Designing an antibody against a conserved protein from Alphaproteobacteria

The surface this antibody covers is a patchwork of loops and short stretches of helix, with polar side chains, exposed hydrophobic groups and acidic residues close together. It belongs to a conserved protein from Alphaproteobacteria, and the binder is an Fv, a paired VH and VL. All structures and binding effects here are model predictions, so experiments might show something different.

The target sequence is: MDGHLKETEFQDAGLTAQSIVGEVMRRHPATLPVFLRRHMHCPGCPMAPFMTLAEAAENYRTDLGALLAELNAACR

The starting antibody is: VH: EVQLQQSGPELVKPGASVKMSCKASGYTFTDYFMNWVKQSHGKSLEWIGRIVPKAGATFYNQKFKGKATLTVDKSSRTAHMELRSLTSADSALYFCVRQGIRYEDYGTYWGQGTTVTVSS VL: DILLTQSPAILSVSPGERVSFSCRASQSVNNELHWYQQRTNGSPRLVIKYASTLASGIPSRFSGSGSGTDFTLSINSVESEDIADYYCQQLYSATHTFGGGTKLEIK

Modelled complex:
């Protein structure tokens, strides 16, 4: 139950505030420039596997709505 | 099947500390985060924080920093929460709640709750 | 913190009636809003995720709508087993918050 079907549903549903930064970059390398342009030093950050996009946006004081929109566009 | 089994009710005196547990089964413990939620007297719900079992990293609601401490024991697949310097305001029902890492899954699985009663 | 205001505090309806629960956020949470059912002495049970997606195992009489700041949970034909408290939760901010709840009573 927790295998392929859930991963497919995650990929189909797009990225959300609760998406994990490290998983976003691992699954979608095209998102790396989005983080860098916003001065978010998520590439190479040891906390990236553990932080949600909401937590990262708060840490780096960036607009979460705009971040989500750019990240989802990069995944298309 | 996924289960979160919480420790039994606690009756404690003001000023003391209490440590409760949430034992996970039916899934790979380190593949998920564990969250804690307080349900107060008027049934209001407050997020306390979460812990990353794989690394022990924690993220707290600012309101609960200094009050709650989250830990895990990976070998027993158990998350713990300690509440310190108890007052009557800490009397509540406390839940653990699983959160997904690889796929977004928050709030599907809750423990049964641990009641804490702080008597003066 | 993002404040979620649920209204009314109590809904009292007859079996078979349609009922709607309101949740309003103090700022936009996009669609990052969940609805929970909590029966007496029970744990919260996820009903709707991301504003409008029915959670697994939840009857189709439940539905959710809204985005931004205004959200609605609806039950199109209330049954006696739906007697419970209902809570909204936003997951948009790093600090998650819940609404104060609405109690559903059946006449």
């Amino acid at each position: 139950m927790d295998g392929h079907l859930k991963e497919t549903e995650f990929q189909d549903a797009g990225l959300t505030a609760q998406s994990i930064v490290g998983e976003v970059m691992r699954r979608h390398p095209a998102t790396l420039p989005v983080f860098l342009r916003r001065h978010m030093h998520c590439p190479g950050c040891p906390m990236a596997p553990f932080m949600t996009l909401a937590e990262a946006a708060e840490n780096y004081r960036t607009d979460l709505g705009a971040l989500l929109a750019e990240l989802n566009a990069a995944c298309r | 099947e996924v289960q979160l089994q919480q420790s039994g009710p606690e009756l404690v005196k003001p000023g003391a500390s209490v440590k409760m547990s949430c034992k996970a089964s039916g899934y790979t413990f380190t593949d998920y985060f564990m969250n804690w939620v307080k349900q107060s007297h008027g049934k209001s719900l407050e997020w306390i924080g979460r812990i990353v079992p794989k690394a022990g990293a924690t993220f707290y609601n600012q309101k609960f920093k200094g009050k709650a401490t989250l830990t895990v024991d990976k070998s027993s697949r158990t998350a713990h929460m300690e509440l310190r310097s108890l007052t009557s305001a800490d009397s509540a029902l406390y839940f653990c709640v699983r959160q997904g890492i690889r796929y977004e899954d928050y709030g599907t699985y809750w423990g049964q709750g641990t009641t804490v009663t702080v008597s003066s | 913190d993002i404040l979620l205001t649920q209204s009314p505090a109590i809904l009292s309806v007859s079996p078979g009636e349609r009922v709607s629960f309101s949740c309003r956020a103090s700022q936009s949470v996009n669609n990052e809003l969940h609805w929970y059912q909590q029966r007496t002495n029970g744990s919260p049970r996820l009903v709707i995720k991301y504003a409008s997606t029915l959670a697994s195992g939840i009857p189709s009489r439940f539905s959710g709508s809204g985005s931004g700041t205004d959200f609605t949970l609806s039950i199109n034909s209330v049954e006696s087993e739906d007697i419970a408290d209902y809570y909204c939760q936003q997951l948009y901010s790093a600090t998650h918050t819940f609404g104060g709840g609405t109690k559903l009573e059946i006449k």

Numbering runs sequentially along each chain, and antibody residues always carry a VH or VL label. At the start, VH Phe33, Val52 and Phe59 gather around target Phe50, and VH Arg50 forms a salt bridge with target Glu55. VH Gln99 and VL His96 hydrogen bond to target Gln18. Each design is built on the best so far, the current lead, and compared with it.

VH Phe33Leu + VH Tyr103Lys is expected to strengthen the complex. The leucine keeps the contact with target Ile20 but gives up target Phe50, which VH Ala57 now touches as the pose shifts. The tyrosine lay against target Lys6, Glu7 and Phe10, whereas the lysine has no stable partner here. The gain may come from the way the antibody resettles. Both substitutions go into the lead.

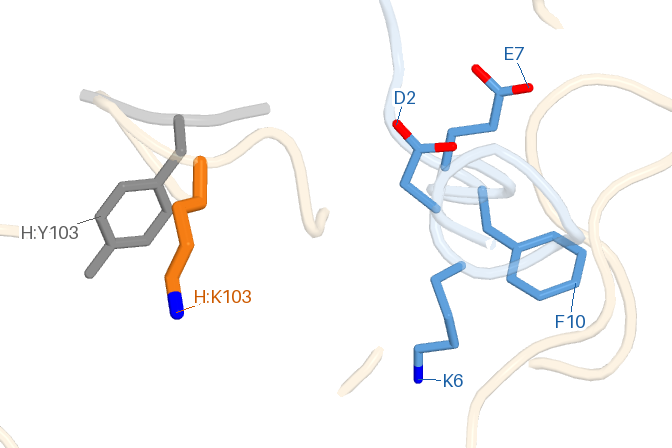
VH Tyr103Lys near target Lys6, Glu7 and Phe10, with the old side chain gray, the new one orange and target residues blue. Dashes in these pictures mark polar contacts in a single prediction; the text goes by what most predictions agree on, which may be fewer bonds.

After VH Glu104Asp + VL Ala94Leu, modelled binding falls sharply, and no reliable pose emerges. VH Glu104 had no lasting contact to lose, but VL Ala94 sat against target Glu55 and Glu58. A bulkier hydrophobic group may fit poorly beside those acids, though either change could be responsible.

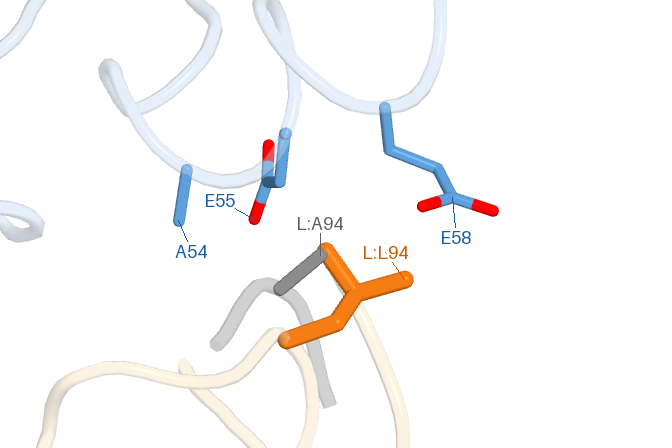
VL Ala94Leu with target Ala54, Glu55 and Glu58.

My reading of the prediction is that VH Gly107Asp + VL Leu91Arg strengthens binding. The contacts do not explain why. VH position 107 has no consistent target contact with either residue, and VL Arg91 rests on target Gln18 and hydrogen bonds to it through its own backbone, just as the leucine did. This design becomes the current lead.

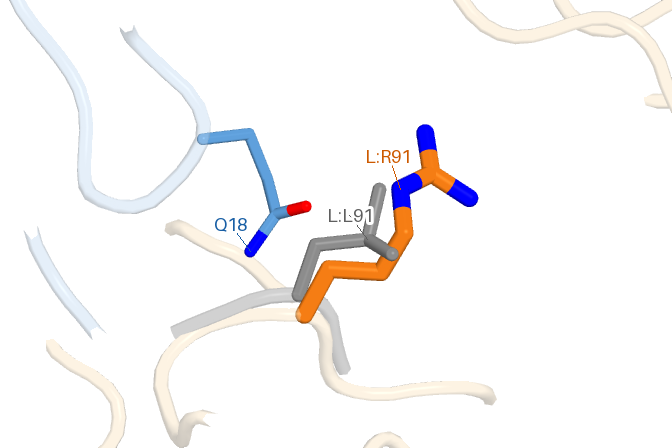
VL Leu91Arg beside target Gln18.

VH Arg102Lys + VH Tyr106Arg is expected to leave the complex about as stable as before. The lysine loses the arginine's salt bridge to target Glu23 while staying near the like charge of target Arg27. VH position 106 trades packing on target Gln18 for a hydrogen bond to the backbone of target Gly14. Losses and gains may cancel, and the lead stands.

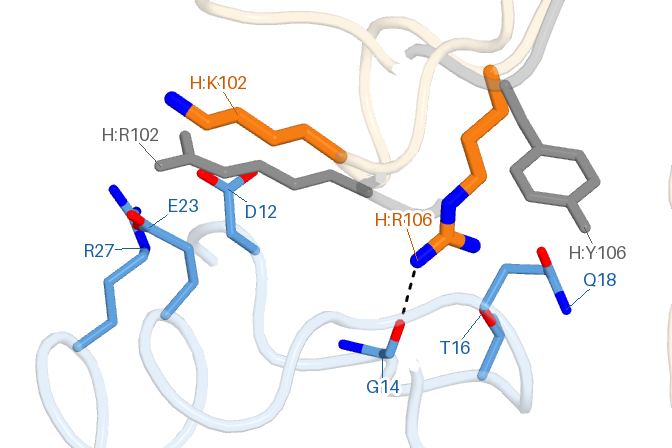
VH Arg102Lys + VH Tyr106Arg among target Gly14, Gln18, Glu23 and Arg27.

With VH Arg50Tyr + VL Tyr50Leu, predicted binding drops far below the current lead, and the antibody cannot be placed with confidence. A neutral tyrosine cannot replace the salt bridge from VH Arg50 to target Glu55. The VL change also removes a ring that lay on target Thr16, so there are two plausible causes.

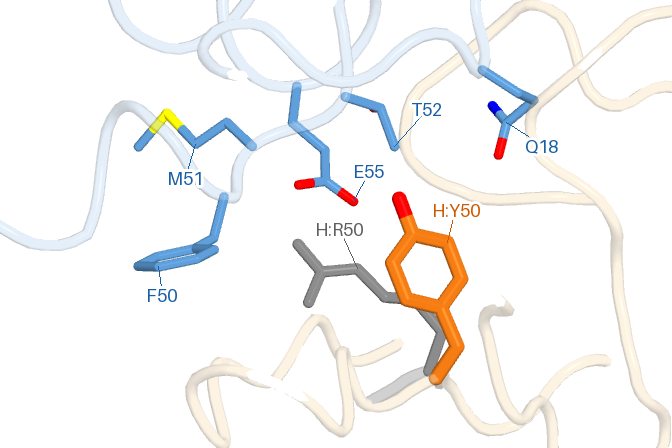
VH Arg50Tyr laid onto the lead's pose, near target Phe50 and Glu55.

VH Leu33Met + VH Phe59Ile, by the prediction, weakens binding greatly. The methionine touches target Thr52 instead of Ile20, while the isoleucine still meets target Glu55 as the phenylalanine did. VH Ile101 also loses target Glu23, and a new salt bridge from VH Glu104 to target Arg27 does not rescue the design. Shape seems to matter here, since both replacements are still hydrophobic.

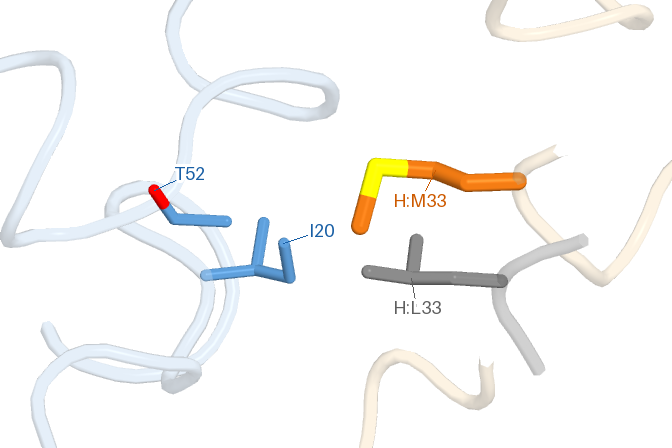
VH Leu33Met with target Ile20 and Thr52.

VH Lys103Tyr + VL Arg91Leu, which restores two starting residues, is expected to make the complex much weaker. In the current lead the lysine has settled against target Gly14 and Thr16, where the tyrosine finds no steady hold. VL position 91 keeps its contacts with target Gln18, but the pose shifts, parting VH Val52 from target Phe50 and VH Ile101 and Arg102 from target Glu23. At least one of the two replaced residues appears to support the lead's pose.

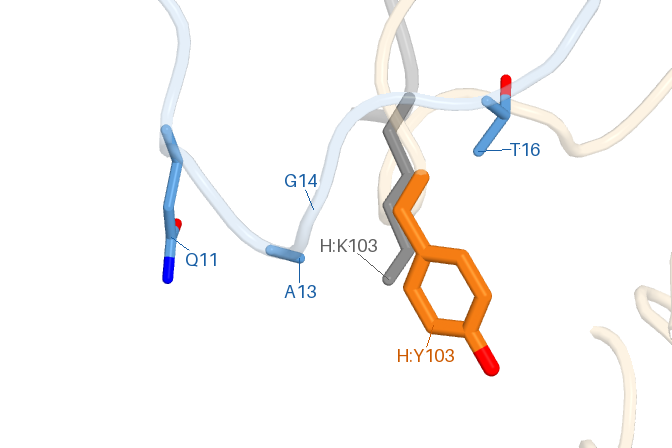
VH Lys103Tyr near target Ala13, Gly14 and Thr16.

Following VH Ile101Phe + VH Arg102Tyr, modelled binding moves down. The phenylalanine keeps target Ile20 and Glu23, and its backbone hydrogen bonds to target Thr16 and Ser19. The tyrosine lies on target Gly14, Leu15 and Arg27 but cannot form the salt bridge to Glu23. That loss alone is an unconvincing explanation, because the earlier design with lysine there lost it too and held level. The rings may simply suit this loop less well, despite their new contacts.

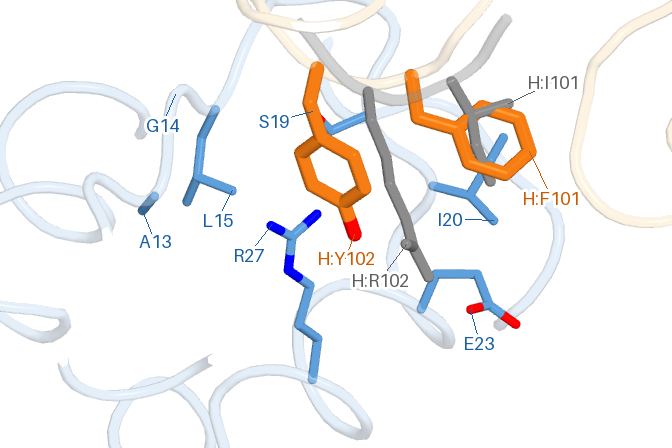
VH Ile101Phe + VH Arg102Tyr with target Gly14, Leu15, Ile20, Glu23 and Arg27.

I read the prediction for VH Ala57Arg + VH Ile101Leu as a large loss of binding. The arginine keeps the alanine's contact with target Phe50 and reaches target Met47, while the leucine holds target Ile20 but loses Glu23. Putting a charge beside a hydrophobic patch could be costly, as could moving the branch point of the isoleucine.

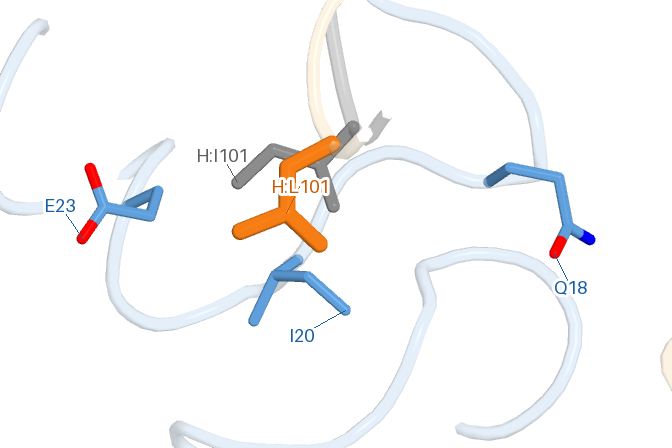
VH Ile101Leu with target Gln18, Ile20 and Glu23.

VH Arg50Tyr + VH Tyr106Phe is expected to weaken the complex severely, leaving no trustworthy pose. VH Tyr106, which rested on target Gln18, loses only its hydroxyl. The same arginine substitution has now fared badly with two different partners, which points toward the missing charge opposite target Glu55.

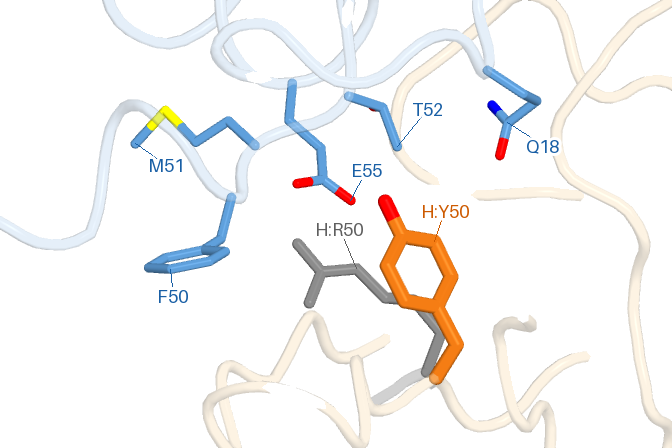
VH Arg50Tyr overlaid on the lead's pose, with target Phe50, Thr52 and Glu55.

For VH Phe59Arg + VH Gln99Lys, computed binding falls steeply, again without a dependable pose. The phenylalanine lay against target Glu55, and the glutamine hydrogen bonded to target Gln18. Arginine might seem a good match for a glutamate, but VH Arg50 already pairs with this one. Lysine, meanwhile, can only donate hydrogen bonds, where glutamine can also accept them.

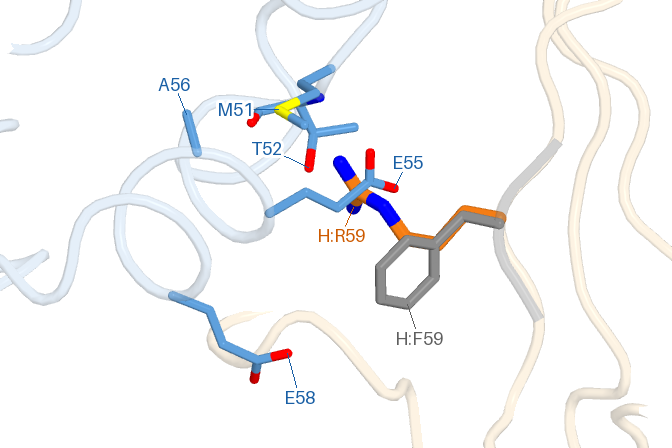
VH Phe59Arg laid onto the lead's pose, near target Met51, Glu55 and Glu58.

Going by the prediction, VH Val52Tyr + VH Glu104Pro strengthens binding. The valine touched only target Phe50, whereas the larger tyrosine spans Phe50 and Ile20. The proline makes no lasting contact, but it replaces a glutamate that only grazed target Arg27, and it may stiffen the loop. Elsewhere, VH Lys54 gains a salt bridge to target Glu23 as VH Ile101 lets go of it, VH Lys103 reaches target Ala13, and VH Tyr106 meets target Thr16. Fuller hydrophobic coverage is a plausible reason for the gain, and the pair is carried forward.

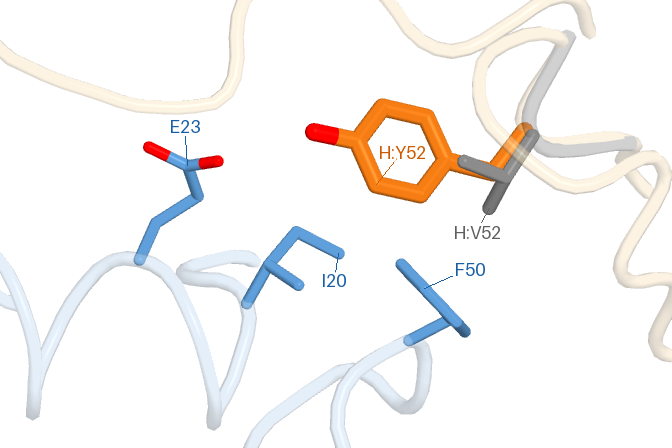
VH Val52Tyr with target Ile20, Glu23 and Phe50.

VH Ile101Phe + VL Ser93Glu is expected to leave the complex far weaker, with no convincing pose. The isoleucine sat on target Ile20, and the serine only brushed target Gln18 and Ala54. The ring may be a poor fit, or the new acid may be unwelcome near the helix carrying target Glu55 and Glu58.

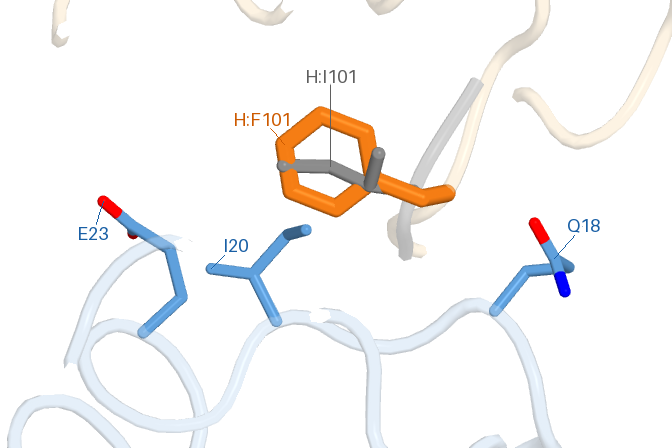
VH Ile101Phe overlaid on the lead's pose, with target Gln18, Ile20 and Glu23.

After VH Arg50Lys + VL Tyr92Ile, modelled binding drops a long way, and the pose is uncertain. In the current lead, the arginine both pairs with target Glu55 and hydrogen bonds to the backbone of target Phe50. The tyrosine lies on target Leu64 and hydrogen bonds to the backbone of target Gly65. Two anchors are disturbed together, so their effects cannot be separated.

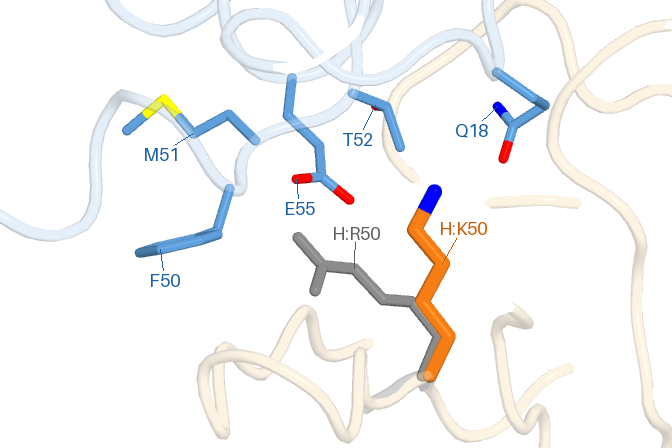
VH Arg50Lys laid onto the lead's pose, near target Phe50 and Glu55.

My take on the prediction is that VH Arg50Lys + VL Asn31Phe weakens binding considerably. The lysine keeps the salt bridge to target Glu55 but loses the backbone hydrogen bond to target Phe50, and VH Ala57 slips off Phe50 too. The phenylalanine meets target Lys6 and Glu7, where the asparagine had no regular partner. Although it could share the blame, the result suggests that charge alone is not enough at VH position 50, where arginine's broad guanidinium group can engage side chain and backbone at once.

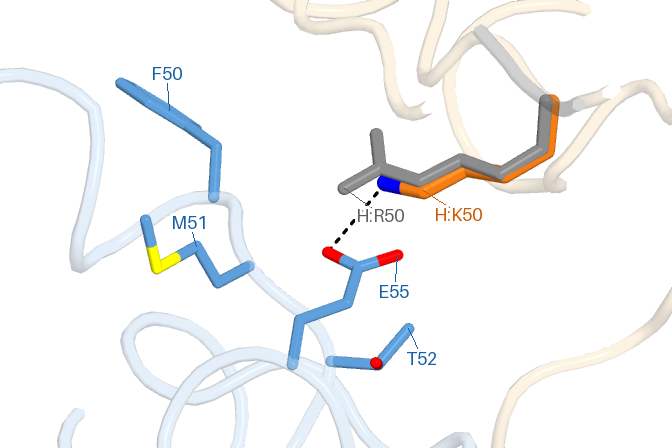
VH Arg50Lys with target Phe50, Met51, Thr52 and Glu55.

The best design overall carries VH Phe33Leu + VH Val52Tyr + VH Tyr103Lys + VH Glu104Pro + VH Gly107Asp + VL Leu91Arg. It is predicted to bind far better than the start, with a confidently modelled interface.

Its sequence is: VH: EVQLQQSGPELVKPGASVKMSCKASGYTFTDYLMNWVKQSHGKSLEWIGRIYPKAGATFYNQKFKGKATLTVDKSSRTAHMELRSLTSADSALYFCVRQGIRKPDYDTYWGQGTTVTVSS VL: DILLTQSPAILSVSPGERVSFSCRASQSVNNELHWYQQRTNGSPRLVIKYASTLASGIPSRFSGSGSGTDFTLSINSVESEDIADYYCQQRYSATHTFGGGTKLEIK

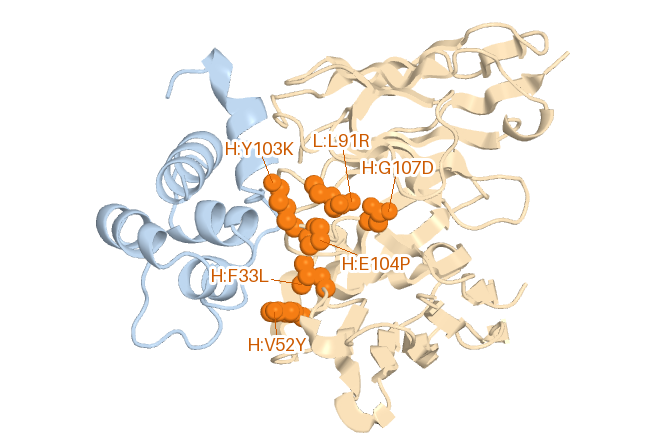
The whole final complex, with the target pale blue, the antibody pale orange and the side chains that differ from the start as orange spheres.

What the predictions favor against this target is well-shaped hydrophobic cover for its Ile20 and Phe50, supplied by VH Leu33, Tyr52 and Ile101, with small alanines at VH positions 55 and 57. They favor arginine at VH position 50 to tie target Glu55 to the Phe50 backbone, with the ring of VH Phe59 and the small VL Ala94 alongside. Target Gln18 is met by hydrogen bonds from VH Gln99, VL His96 and the backbone of VL Arg91. Around the edges, VH Lys54 pairs with target Glu23, VH Lys103 follows target Asp12 to Gly14, and VL Tyr92 covers target Leu64.

Substitutions came in pairs, so single positions are judged by inference. Still, the predictions argue against replacing VH Arg50, even with lysine, against reshaping VH Ile101 or Phe59, and against adding bulk or negative charge at VL positions 93 and 94. Added contacts alone are a poor guide, since several designs gain them and are still predicted to bind more weakly.